Researcher: The target is the PB1 domain of human mitogen-activated protein kinase kinase kinase 3: DVRIKFEHNGERRIIAFSRPVKYEDVEHKVTTVFGQPLDLHYMNNELSILLKNQDDLDKAIDILDRSSSMKSLRILLLSQ

The starting antibody Fv, with heavy (HC) and light (LC) chains each numbered sequentially, is: VH: QITLKESGPTLVKPTQTLTLTCTFSGFSLSPAWVIDSWIRQPPGKALEWLASIDFLDDKYYNPSLKSRLTVTKDTSKNQVVLTMTNMDPVDTATYYCARETYTDYEYWGQGTLVTVSS VL: DIQMTQSPSSLSTSVGDRVTITCRASQDVDLFVAWYQQKPGKAPKLLIYDADNLESGVASRFSGSGSGTDFTFTISSLQPEDVATYFCQQNKTHIYTFGQGTKLEIK

Modeller: All structures and binding outcomes here are computed predictions, not experimental measurements.

Researcher: LC Y49, in the framework, grazes target S69 and K71. Claim: LC Y49D makes a better binder. Agree or disagree?

Modeller: Disagree; predicted binding is about equal, so the starting design remains the baseline. The aspartate only brushes target K5, apparently trading one marginal contact for another.

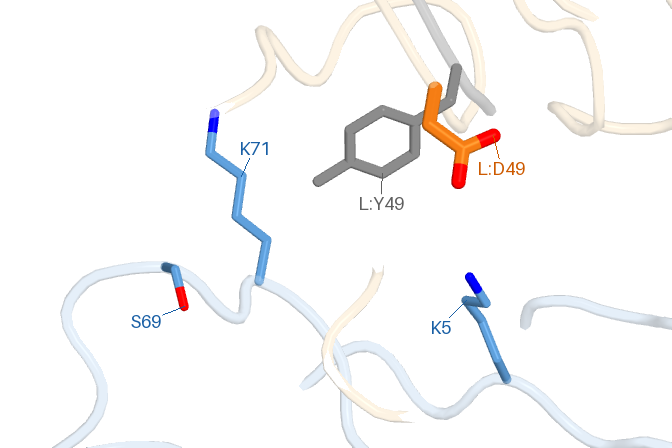
LC Y49D, with the old side chain gray, the new one orange, and target K5, S69 and K71 blue. Each close-up shows one of several predicted models, with close polar atoms joined by dashes; the text goes by what most predictions agree on, which may be fewer bonds.

Researcher: HC W33, in CDR-H1, lies across target M43 through S48 and hydrogen-bonds to L47's backbone. What verdict would you give HC W33N?

Modeller: Favourable; predicted binding goes up, and this becomes the baseline. Asparagine keeps that bond and adds others to the target's N44 and N45 backbone. A compact polar residue probably suits this exposed backbone.

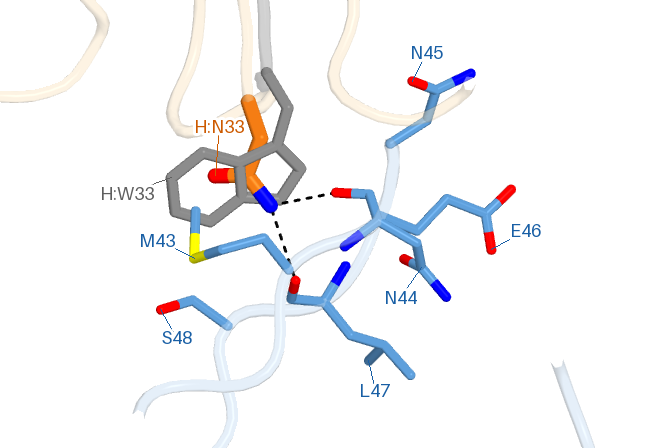
HC W33N with target M43 through S48.

Researcher: LC F32 covers target K5 and R12 through I14, while LC H94 bonds to E7, G10 and R12. Are LC F32L and H94Y, with HC N33Y, bad news?

Modeller: Yes, predicted binding falls, and the baseline stays. HC Y33 loses asparagine's hydrogen bonds, LC L32 loses target K5 and R13, and LC Y94 packs against R12 without bonding. Any could contribute.

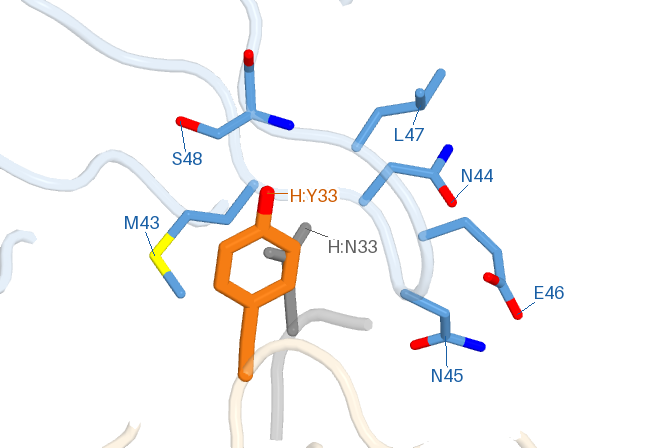
HC N33Y with target M43 through S48.

Researcher: LC Y96, in CDR-L3, hydrogen-bonds to target R12. Claim: LC Y96E beats the baseline. Agree?

Modeller: Disagree; it is predicted to bind far worse and is dropped. Glutamate finds no steady partner, and HC F55 and Y60 lose packing. Its charge may be poorly accommodated, despite the nearby arginine.

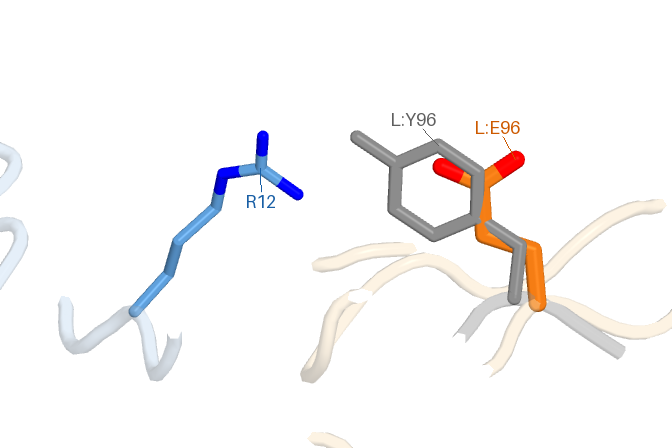
LC Y96E with target R12.

Researcher: LC D30, in CDR-L1, skims target R12 and R13. Your verdict on LC D30N?

Modeller: Unfavourable; computed binding goes down, so aspartate stays. Asparagine gains a hydrogen bond to target I14's backbone, so the contacts don't explain the decline.

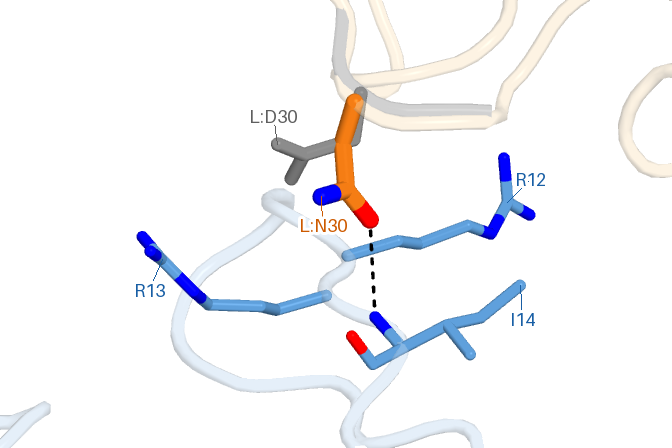
LC D30N with target R12, R13 and I14.

Researcher: HC N33 bonds to the target's backbone, LC L31 rests on target I14, and LC T93 grazes G10 through R12. Are HC N33S, LC L31Y and LC T93Y bad news?

Modeller: Yes, modelled binding weakens, and none is kept. LC Y93 packs against target E11, but the other two hardly reach the target. Losing asparagine's bonds may matter, though this trial doesn't isolate that.

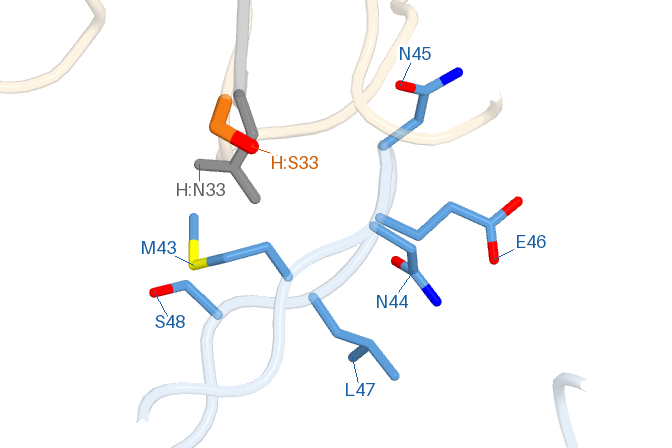
HC N33S with target M43 through S48.

Researcher: From those same baseline contacts, I claim HC N33L with LC F32M and T93D binds better. Agree?

Modeller: Disagree; the prediction is about equal, and the baseline stands. Leucine packs against target M43 and N45 through S48, methionine covers R12 through I14, and aspartate's backbone bonds to R12. New contacts may offset lost hydrogen bonds.

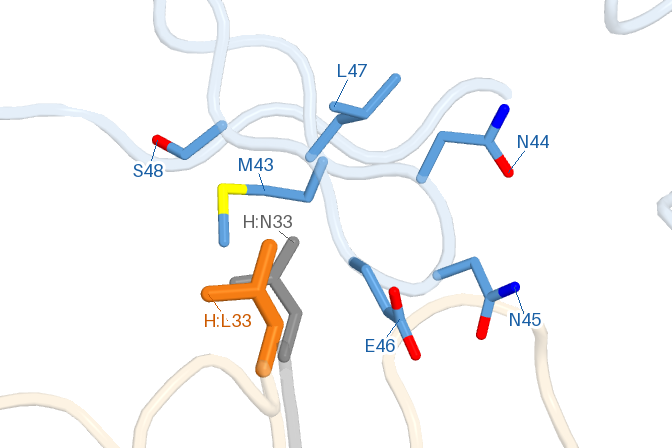
HC N33L with target M43 through S48.

Researcher: HC Y102, in CDR-H3, bonds to target E7 and touches M43, N44 and R74. LC K92 bonds to target R12's backbone but sits near positive R13, which LC F32 touches. Your verdict on HC Y102V with LC F32L and K92Y?

Modeller: Favourable; predicted binding rises, and all three enter the baseline. Valine keeps the packing, its backbone bonding to target N45 and R74. Leucine covers R12 through I14, and tyrosine packs and hydrogen-bonds with R13. Relieving charge repulsion plausibly helps, but no replacement earns sole credit.

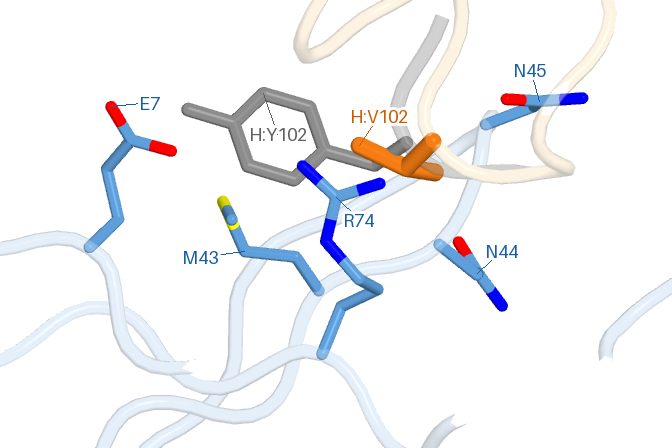
HC Y102V with target E7, M43, N44, N45 and R74.

Researcher: In CDR-L2, LC D50 and D52 form salt bridges with target K5 and R3, while LC Y92 holds R13. Are LC D50G, D52Q and Y92I bad news?

Modeller: Yes, predicted binding is far worse, so they are discarded. No reliable bound arrangement emerges. Removing two acids and a hydroxyl probably leaves this basic patch poorly matched.

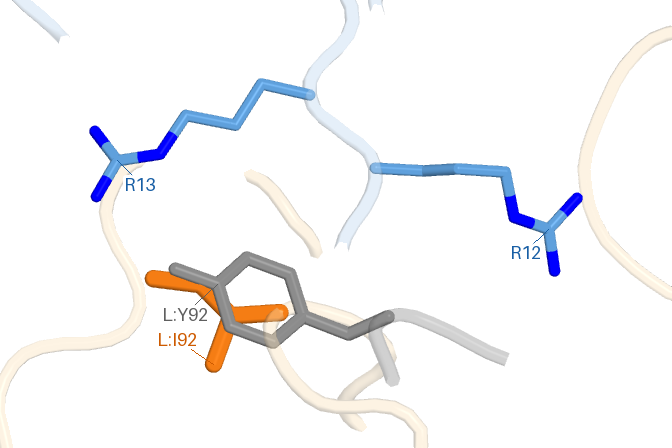
LC Y92I with target R12 and R13.

Researcher: HC A32 touches target E46 and shares a backbone hydrogen bond with N45. Claim: HC A32S improves binding. Agree?

Modeller: Disagree; it is computed to be about equal, so alanine stays. Serine bonds to target E46's backbone instead, seemingly an even exchange.

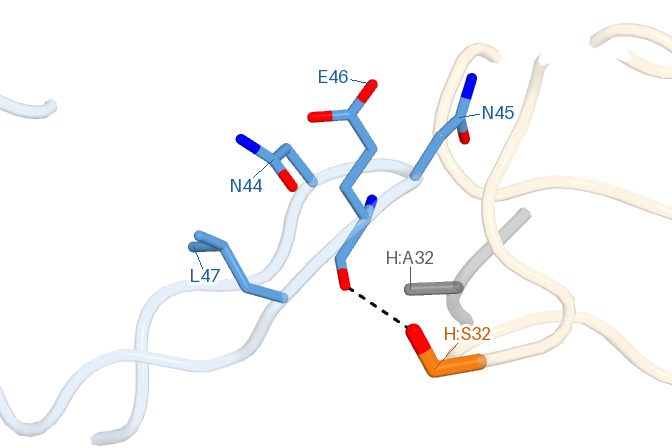
HC A32S with target N44 through L47.

Researcher: LC T93 still only grazes target G10 through R12. Your verdict on LC T93D alone?

Modeller: Unfavourable; predicted binding drops sharply, and threonine stays. Local contacts hardly change, though some HC packing is lost. Repulsion from target E11 is possible, but the earlier combination tolerated this replacement, so context seems to matter.

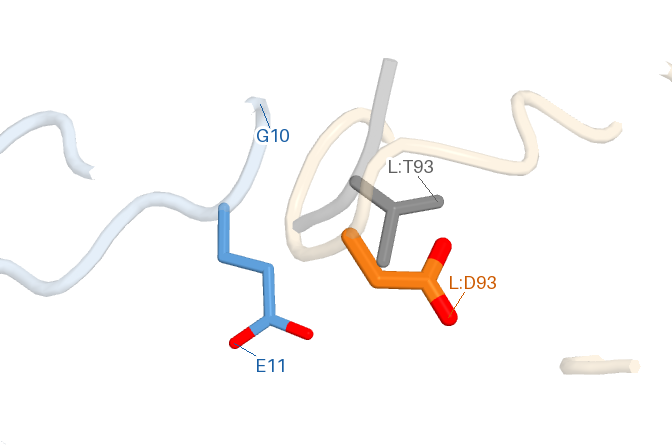
LC T93D with target G10 and E11.

Researcher: LC D30 now bonds to target I14's backbone, and LC H94, beside the lightly engaged LC T93, bonds to target E7 and G10. Are LC D30W, T93Q and H94D bad news?

Modeller: Yes, expected binding is far weaker, and the baseline holds. The antibody cannot be placed with confidence. An acid facing target E7 could be responsible, as could tryptophan's bulk.

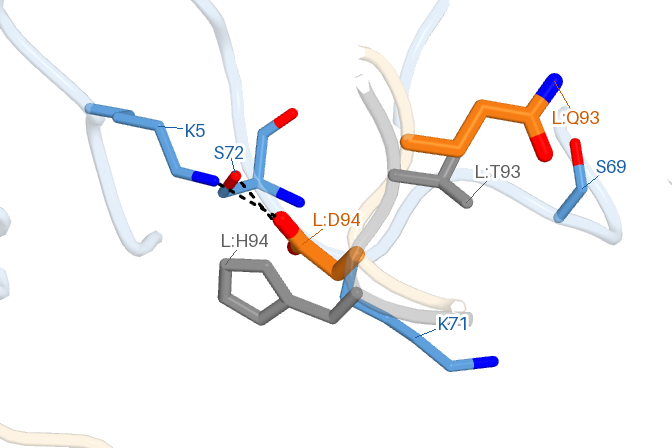
LC H94D and T93Q, with the old binder laid onto the new pose, and target K5, S69, K71 and S72.

Researcher: HC T103 contacts target N45 and M70, LC H94 holds E7 and G10, and LC Y96 bonds to R12. Claim: HC T103Y with LC H94Y and Y96L binds better. Agree?

Modeller: Disagree; modelled binding is about equal, and none is kept. Both new tyrosines retain their positions' partners, while leucine loses target R12. That suggests LC Y96E suffers from more than a missing hydrogen bond.

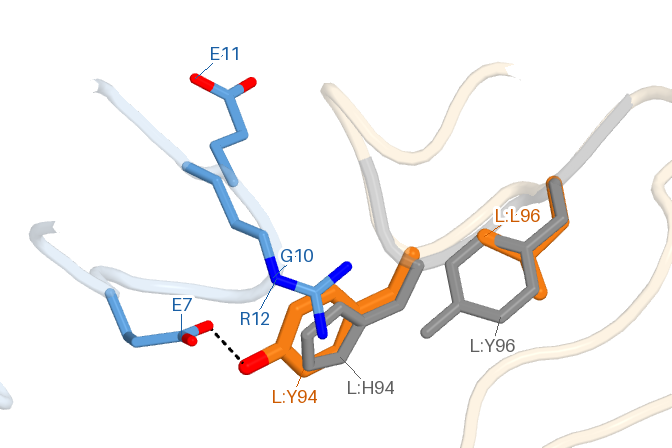
LC H94Y and Y96L with target E7, G10, E11 and R12.

Researcher: HC P31 brushes target N45, while LC Y92 and Y96 bond to target R13 and R12. Your verdict on HC P31L with LC Y92R and Y96W?

Modeller: Neutral; predicted binding is flat, leaving the baseline unchanged. Arginine puts positive charge beside target R13, and tryptophan has no steady contact. Leucine's packing against target N45 and a restored salt bridge from HC D104 to K5 may compensate.

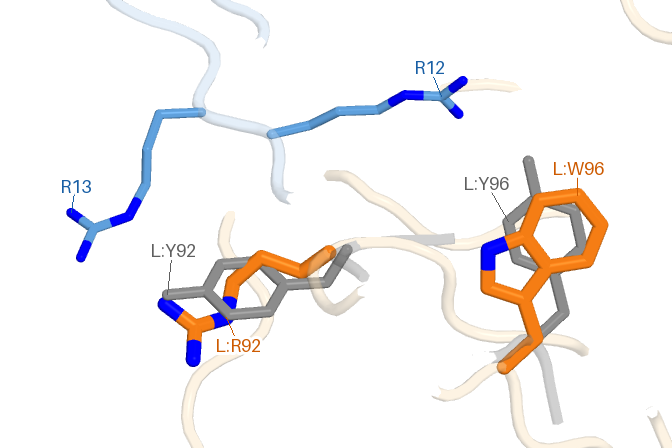
LC Y92R and Y96W with target R12 and R13.

Researcher: HC V102 sits against target M43, N44 and R74, HC Y105 touches S69, and LC H94 bonds to E7. Are HC V102I, HC Y105E and LC H94F bad news?

Modeller: Neither good nor bad in the prediction, so the baseline stays. Isoleucine packs much like valine, glutamate only skims target N45, and phenylalanine loses E7 but packs against G10 through R12, perhaps balancing the loss.

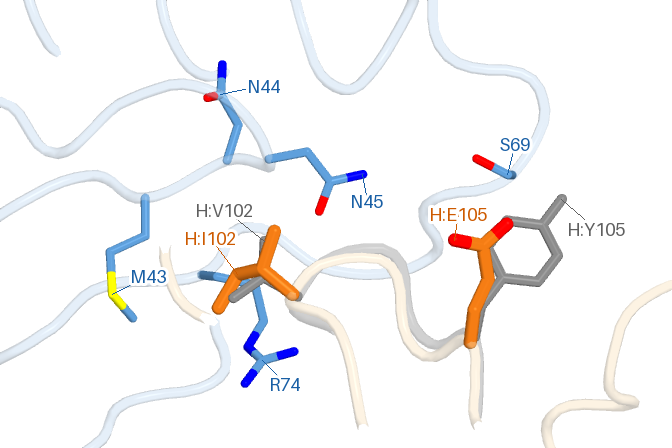
HC V102I and Y105E with target M43, N44, N45, S69 and R74.

Researcher: HC A32 contacts target N45 and E46, HC D104 pairs with R74, and LC D30 bonds to I14's backbone. Claim: HC A32P, HC D104N and LC D30N together bind better. Agree?

Modeller: Agree, predicted binding is slightly better, making this the baseline. Proline packs against target N45 and E46, HC N104 trades its salt bridge for a hydrogen bond to K5, and LC N30 adds packing against I14. LC D30N is unfavourable alone on an earlier baseline, so the gain may depend on its companions.

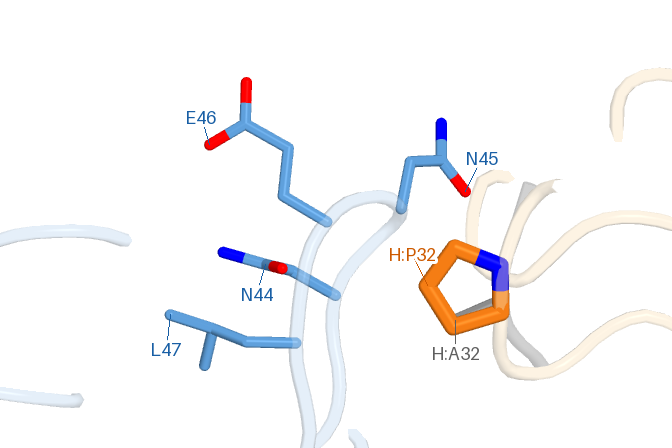
HC A32P with target N44 through L47.

Researcher: HC V102 packs against target M43, N44 and R74, HC N104 bonds to K5, and LC N91's backbone bonds to R12. Are HC V102Y, HC N104D and LC N91D bad news?

Modeller: Yes, computed binding falls, and they are dropped. LC D91 gains a salt bridge with target R12 and tyrosine bonds to M43's backbone, but HC D104 has no steady partner. Contacts lost by HC P32, Y60 and T103 may help outweigh the gains.

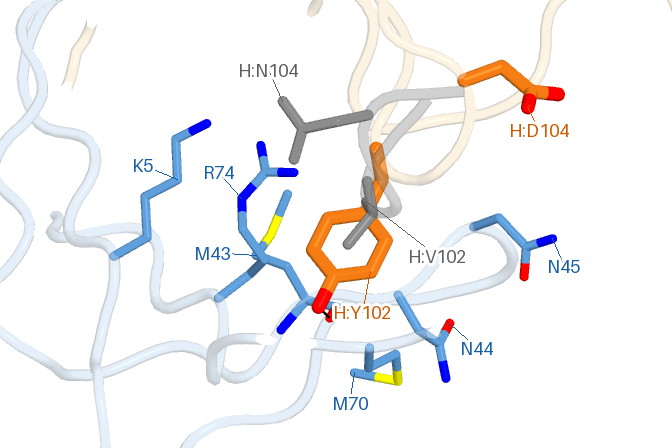
HC V102Y and N104D with target K5, M43, N44, N45, M70 and R74.

Researcher: HC V102 also bonds through its backbone to target R74, LC N30 holds I14, and LC H94 bonds to E7, G10 and R12. Your verdict on HC V102I with LC N30D and H94F?

Modeller: Unfavourable; predicted binding falls steeply, and the baseline stands. Isoleucine loses target M43 and R74, aspartate loses I14 packing, and phenylalanine cannot make histidine's side-chain bonds. HC V102I and LC H94F are tolerated in an earlier trial, so the damage probably depends on context.

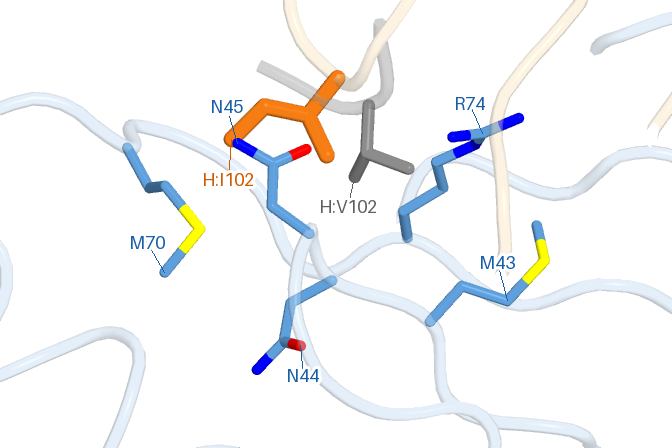
HC V102I with target M43, N44, N45, M70 and R74.

Researcher: Which design is best overall?

Modeller: The one carrying HC A32P, W33N, Y102V and D104N with LC D30N, F32L and K92Y. Its interface is confidently modelled, and it is predicted to bind far better than the start: VH: QITLKESGPTLVKPTQTLTLTCTFSGFSLSPPNVIDSWIRQPPGKALEWLASIDFLDDKYYNPSLKSRLTVTKDTSKNQVVLTMTNMDPVDTATYYCARETVTNYEYWGQGTLVTVSS VL: DIQMTQSPSSLSTSVGDRVTITCRASQDVNLLVAWYQQKPGKAPKLLIYDADNLESGVASRFSGSGSGTDFTFTISSLQPEDVATYFCQQNYTHIYTFGQGTKLEIK

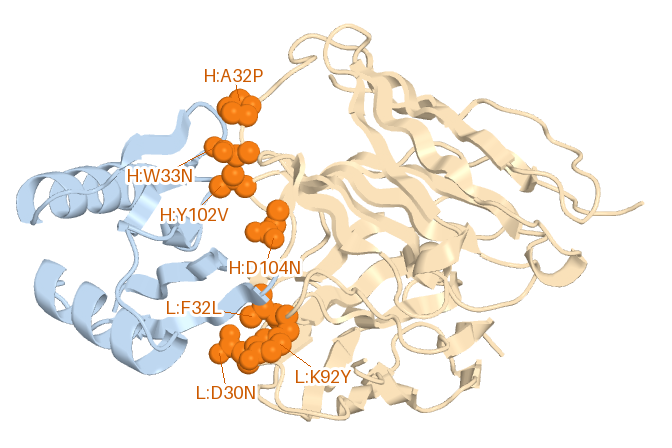
The final complex, with the target pale blue, the binder pale orange and side chains that differ from the start as orange spheres.

Researcher: What does this target want from a binder?

Modeller: Around target M43 through L47 and R74, the predictions favour compact residues: asparagine at HC 33 for backbone hydrogen bonds and, within combinations, proline at HC 32 and valine at HC 102 for packing. HC F55 adds hydrophobic contact with target M43 and L76.

On the basic face, they favour acids at LC 50, LC 52 and HC 100, meeting target K5, R3 and R12 respectively. Tyrosine at LC 92 suits target R13, while LC H94 and Y96 supply hydrogen bonds around E7 and R12.

They argue against stripping the CDR-L2 acids or adding acids to CDR-L3, especially at LC 93 and 96, merely because target arginines lie nearby.